Student: The target is a YbaB/EbfC family nucleoid-associated protein from Mycobacteroides abscessus, with this sequence: MNGDLTALVSMVSGACRAMEAWNEQRAAGRAVSPGGEVTVAVDRRGELVSLQLRPSTTRQVPYEVLESLINATIAEATLRAFSAPLAQVS

The starting design is a 90-residue minibinder: SNPYLVRQISPEELEEVLEIIEEDSDDEEDIEEIEEIVEINPDIEIILLAQRDADPDYYSVYVFIIFDDGEKFLARFRVRPERAEEIFRN

Predicted complex (target, then binder):
Amino acid sequence: MNGDLTALVSMVSGACRAMEAWNEQRAAGRAVSPGGEVTVAVDRRGELVSLQLRPSTTRQVPYEVLESLINATIAEATLRAFSAPLAQVS
Amino acid sequence: SNPYLVRQISPEELEEVLEIIEEDSDDEEDIEEIEEIVEINPDIEIILLAQRDADPDYYSVYVFIIFDDGEKFLARFRVRPERAEEIFRN
């Protein structure tokens, strides 16, 4: 029983790491909120591919502020994705 | 660009949301993975994000899971607007 649970936890952790690595390959623009609470990456089309919150951000920041921070950070990352020369295919 | 809808939900609410997503999504593998994560991790925080997709007939819905050790998981689904409204209804 414990061995089966340990194997499941290991598979979930491995899948999480693989998914994150694949999403980071697609990143074309990145931004961090002014206080460091929110880190975002978007692809060449501006779609979200990575979101990272500093530990305990969801407990320390009211929902309305968190929503605004996430949106502002995504907007900045999107602007950078469309402005970066590396976004062009060569 | 359109702002993202943001909602923090409980694991019980996530199960309901996944049923709604499953009606429009063929990605059963990601749904099953999320269900396993919820089953074995009682201390997760869950944030839903949604934005109108580049295809106007769809929304992109993101399930973002934060574990208590700081690891994270992000999955993306495409749903029709009526599903997104159902998911984000207050």

What is the site like?

Tutor: It includes a helical stretch of the target from Leu8 to Glu24, a loop and strand from Gly46 to Leu53, and further helical residues between Thr58 and Ile74. All structures and effects on binding here are plausible computed guesses, not measurements.

Student: What happens in the first step, V6Q in the binder's first strand?

Tutor: It is predicted to be damaging, so Val6 stays. Valine rests against the target's Glu67 and Ile70, whereas glutamine cannot be placed reliably. A compact nonpolar side chain probably suits this spot better.

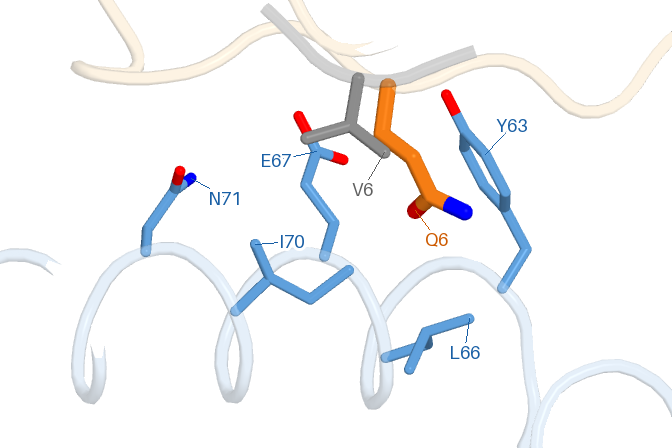
V6Q near target Glu67 and Ile70, with the old side chain gray, the new one orange and target residues blue. These views use one predicted model apiece and draw its polar contacts as dashes; some don't hold up in repeat predictions, and the text doesn't count them.

Student: What about N41F, in a binder loop?

Tutor: That swap is predicted to be advantageous and gives the best design so far. Asparagine has no lasting contact with the target, while phenylalanine reaches its Val9 and Val12. The ring presumably covers this hydrophobic patch.

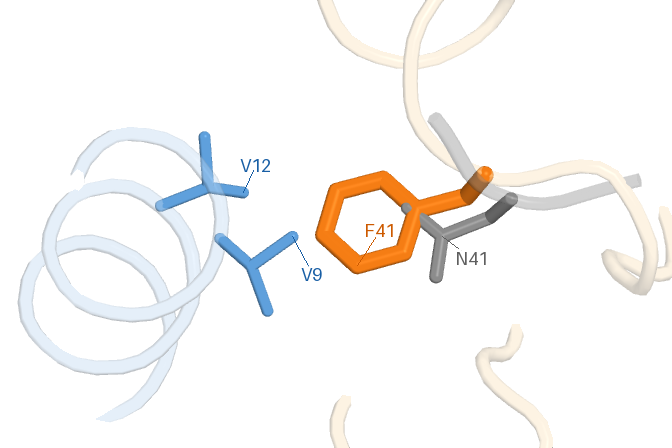
N41F beside target Val9 and Val12.

Student: And K72N, in the fourth strand?

Tutor: It is predicted to be advantageous and is carried forward. Lysine forms a salt bridge with target Glu20 and lies against Leu51 and Gln52. Asparagine only grazes the target's Cys16, Met19, Leu51 and Gln52, so the contacts don't explain the gain.

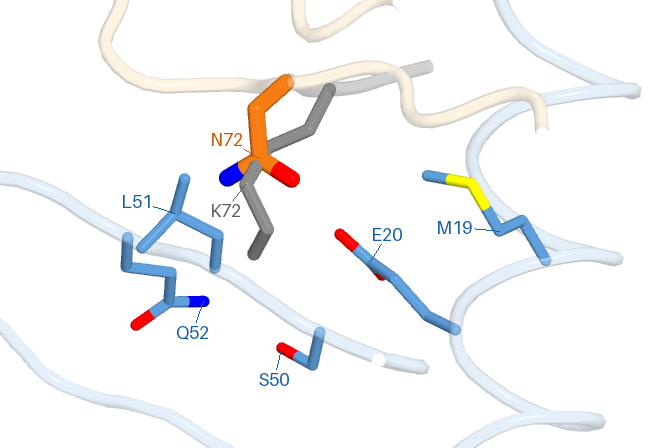
K72N with target Glu20, Leu51 and Gln52.

Student: How does D30L, in the second helix, fare?

Tutor: It is predicted to be tolerated, with no real change, so Asp30 remains. Neither side chain engages the target consistently in this design.

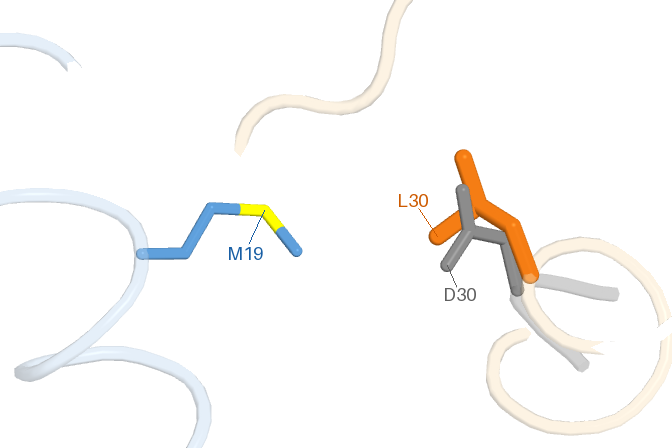
D30L near target Met19.

Student: What does Y62V do in the third strand?

Tutor: The predicted effect is damaging, and Tyr62 is retained. Tyrosine leans on target Leu48 and hydrogen-bonds to its backbone, while valine seems too short to reach. Binder Arg76 picks up a bond to that backbone, but binder Ile40 loses target Leu5.

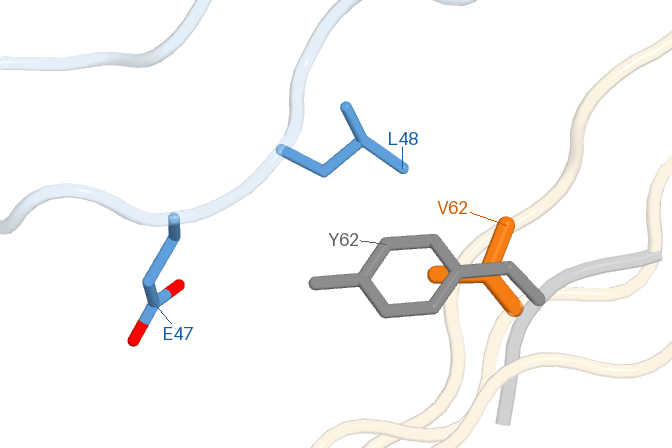
Y62V beside target Glu47 and Leu48.

Student: And E33L, in the second helix?

Tutor: This step is predicted to be advantageous and becomes the best design so far. Glutamate just brushes target Ala15, whereas leucine settles against Val12, Ala15 and Cys16, a nonpolar surface that likely prefers an uncharged partner. Nearby, binder Ile37 shifts from target Val12 to Cys16, and binder Ile40 takes up Val12.

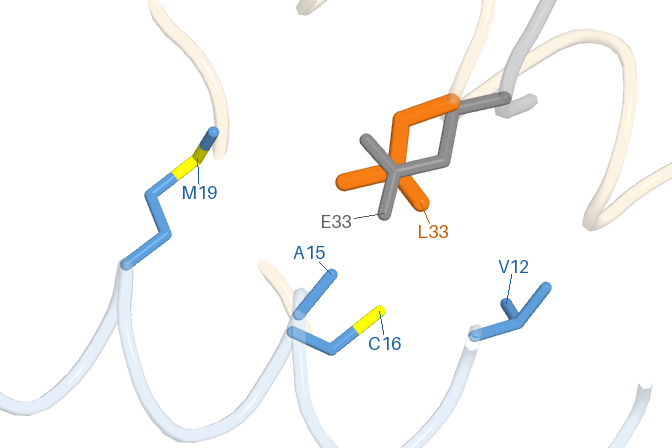
E33L with target Val12, Ala15 and Cys16.

Student: What comes of R76I, in the fourth strand?

Tutor: It is predicted to be tolerated but no better, so Arg76 stays. Its salt bridge to target Glu47 gives way to glancing contacts with Asn23, Arg26, Leu48 and Val49. Changes elsewhere, including a new salt bridge from binder Asp53 to target Arg45, may compensate.

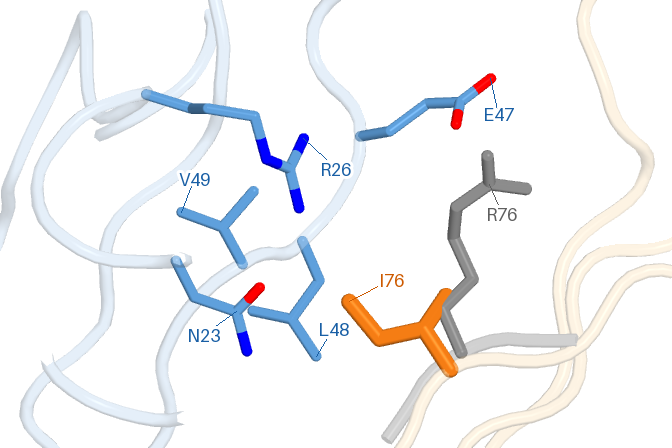
R76I among target Asn23, Arg26, Glu47, Leu48 and Val49.

Student: How about L33I?

Tutor: The prediction is that it is damaging, and Leu33 is kept. Leucine's fit against target Val12, Ala15 and Cys16 dwindles to a light touch on Ala15. Isoleucine is also hydrophobic but branches nearer the backbone, so shape appears to matter.

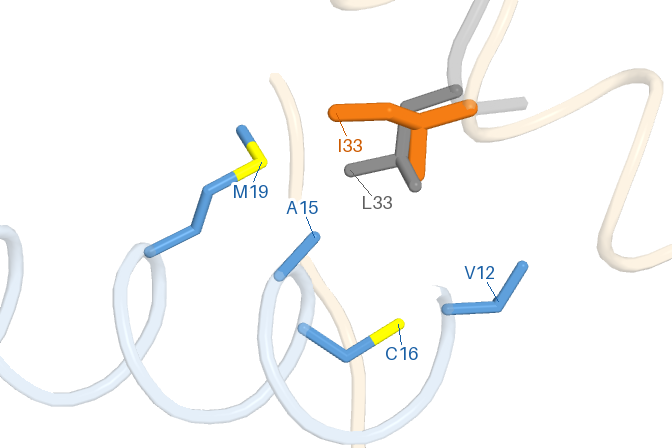
L33I facing target Val12, Ala15 and Cys16.

Student: And Y4Q, in the loop near the binder's N-terminus?

Tutor: That is predicted to be severely damaging, so Tyr4 stays. Tyrosine lies against target Leu48 and Ile74, with its backbone hydrogen-bonded to Asn71. Glutamine keeps that bond and contacts Asn71 and Ile74, but loses Leu48. The ring's span across the nonpolar residues may be what counts.

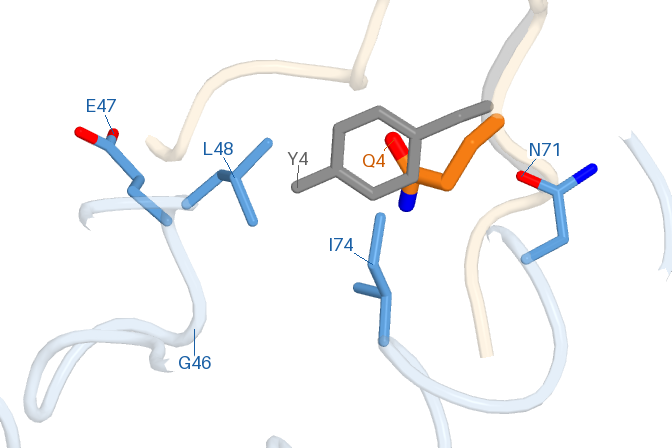
Y4Q with target Leu48, Asn71 and Ile74.

Student: What happens with N72K, which puts the lysine back?

Tutor: It is predicted to be advantageous, giving the best design so far. Asparagine here rests only on target Gln52. Lysine keeps that and adds contact with Leu51, a hydrogen bond to Ser50 and the salt bridge to Glu20. Charge pairing plausibly helps, but the opposite swap is favored before Leu33 is present, so the preference is uncertain and may depend on context.

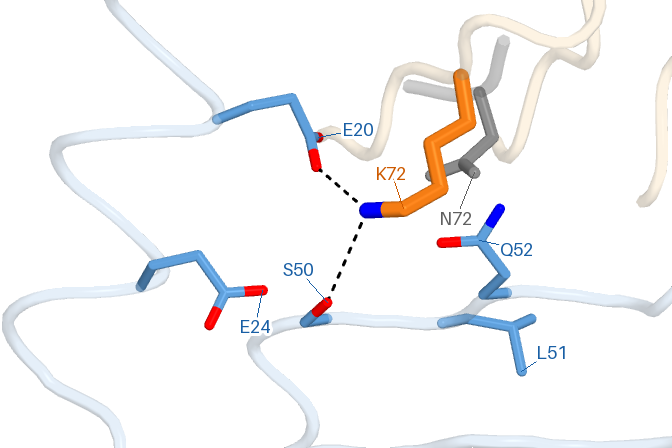
N72K among target Glu20, Ser50, Leu51 and Gln52.

Student: And I37L, in the second helix?

Tutor: This swap is predicted to be very damaging and is dropped. Isoleucine contacts target Cys16, and leucine contacts both Val12 and Cys16, so local contacts don't explain it. Elsewhere, binder Glu71 gains a salt bridge to target Arg17, while binder Leu74 loses its backbone hydrogen bond to target Glu20, perhaps reflecting a shifted interface.

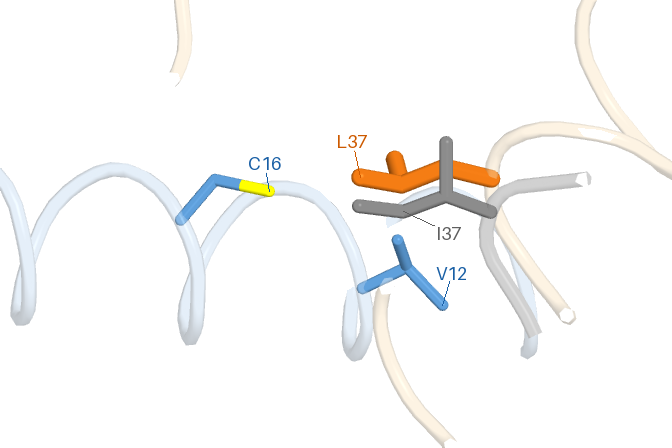
I37L beside target Val12 and Cys16.

Student: What does D30L do on the best design so far?

Tutor: Now it is predicted to be advantageous, and it is adopted. Aspartate skims target Met19, while leucine sits against that nonpolar side chain. Binder Leu33, a helical turn away and absent at the earlier step, may help position it.

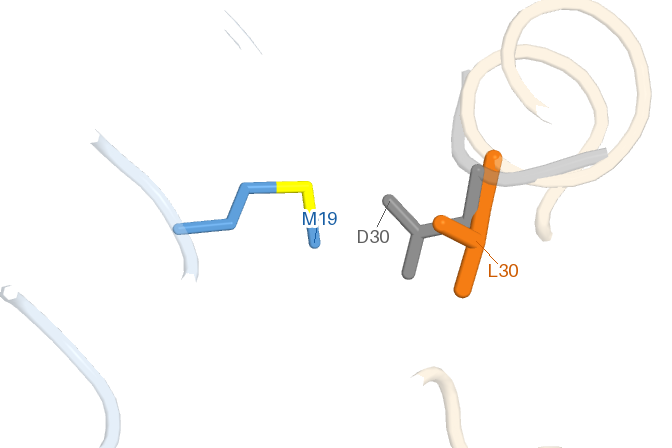
D30L alongside target Met19.

Student: What about I66P, in the third strand?

Tutor: It is predicted to be highly damaging, so Ile66 remains. Proline contacts target Leu53 more fully than isoleucine does, but binder Phe41 loses target Val9 and Val12, and binder Glu36 loses Val12. Proline lacks a backbone amide hydrogen and may distort the sheet.

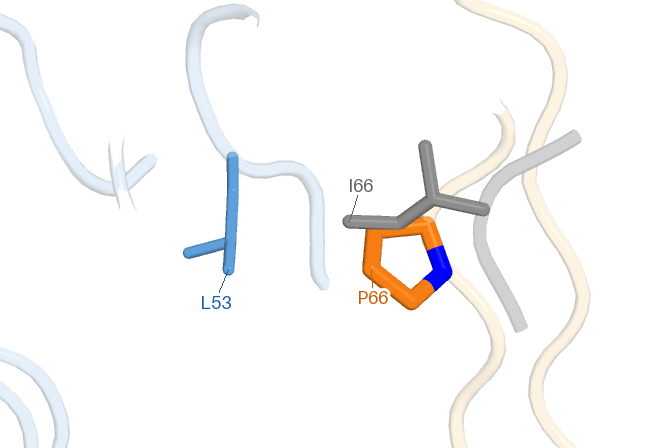
I66P next to target Leu53.

Student: And L74I, in the fourth strand?

Tutor: The predicted effect is strongly damaging, and Leu74 stays. Leucine lies along target Leu48, Val49 and Ser50, with a backbone hydrogen bond to Glu20. Isoleucine retains only Leu48, suggesting that its earlier branch fits poorly here.

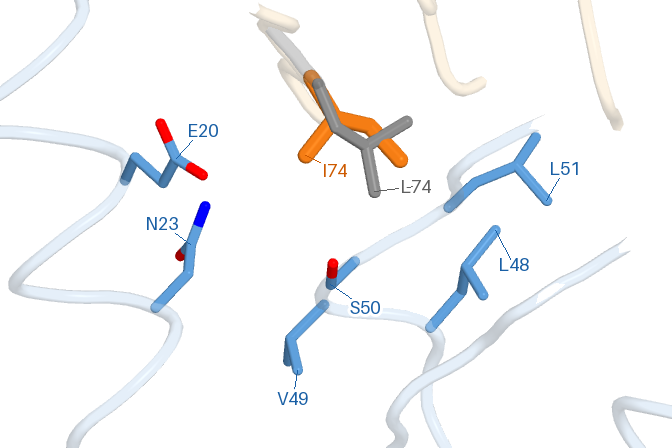
L74I with target Glu20, Leu48, Val49 and Ser50.

Student: How does the neighboring swap, F73W, fare?

Tutor: It is predicted to be damaging, so Phe73 is retained. Both rings meet target Cys16 and Met19, but with tryptophan, binder Ile37 loses target Cys16 and binder Glu36 loses Val12, although binder Leu33 gains it. The larger ring may nudge the binder's helix aside.

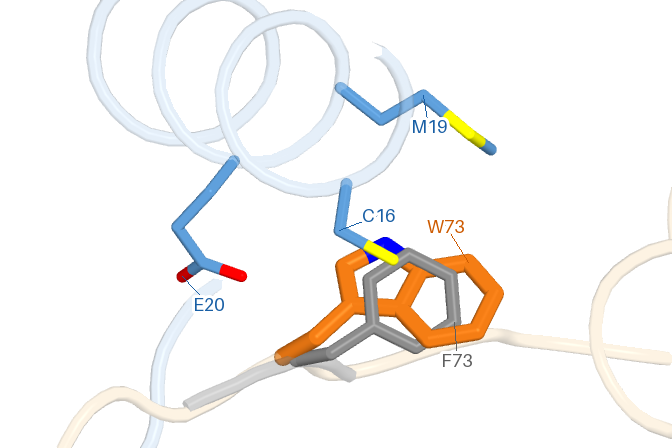
F73W beside target Cys16 and Met19.

Student: And Y4H?

Tutor: That step is predicted to be severely damaging and is not kept. Histidine preserves the contact with target Ile74 and the backbone bond to Asn71, even adding a hydrogen bond there. Like glutamine, though, it loses target Leu48, which polar contact apparently cannot replace.

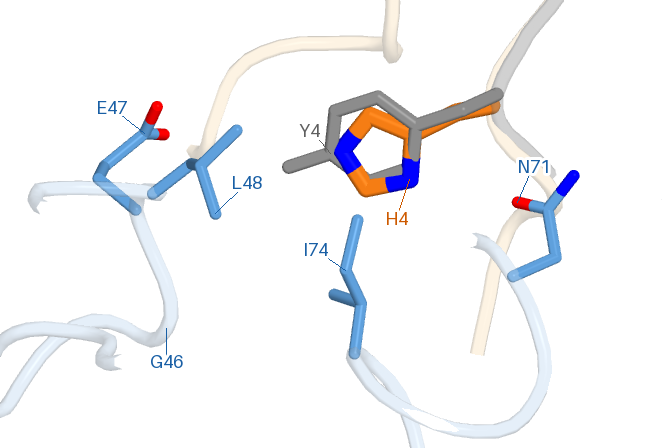
Y4H near target Leu48, Asn71 and Ile74.

Student: Which design is best overall?

Tutor: The one carrying D30L, E33L and N41F, which is predicted to be far better than the start: SNPYLVRQISPEELEEVLEIIEEDSDDEELIELIEEIVEIFPDIEIILLAQRDADPDYYSVYVFIIFDDGEKFLARFRVRPERAEEIFRN

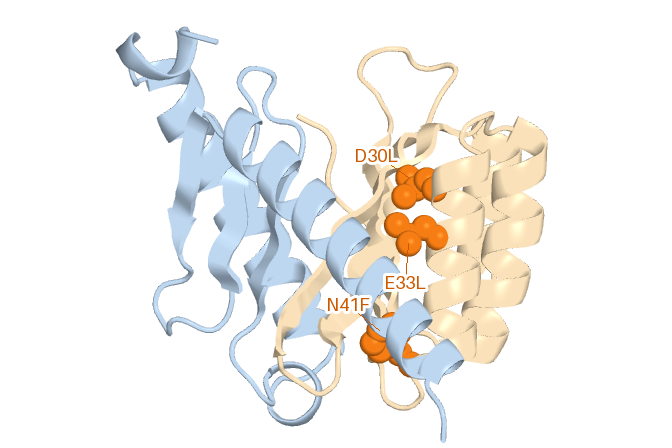
The final complex, with the target pale blue, the binder pale orange and side chains that differ from the start as orange spheres.

Student: So what does this target want from a binder?

Tutor: The predictions favor nonpolar cover for the target helix from Val9 to Met19, supplied by binder Leu30, Leu33, Ile37, Phe41 and Phe73. Around target Leu48, they favor tyrosines at binder positions 4 and 62 and leucine at 74, with the binder's compact Val6 against target Ile70. Salt bridges are less decisive: binder Lys72 has mixed support, and Arg76 appears replaceable.

They argue against smaller polar residues at binder position 4, glutamine at 6, valine at 62, proline at 66 and tryptophan at 73. Hydrophobicity alone seems insufficient, since even exchanging leucine and isoleucine at 33, 37 or 74 is predicted to be damaging.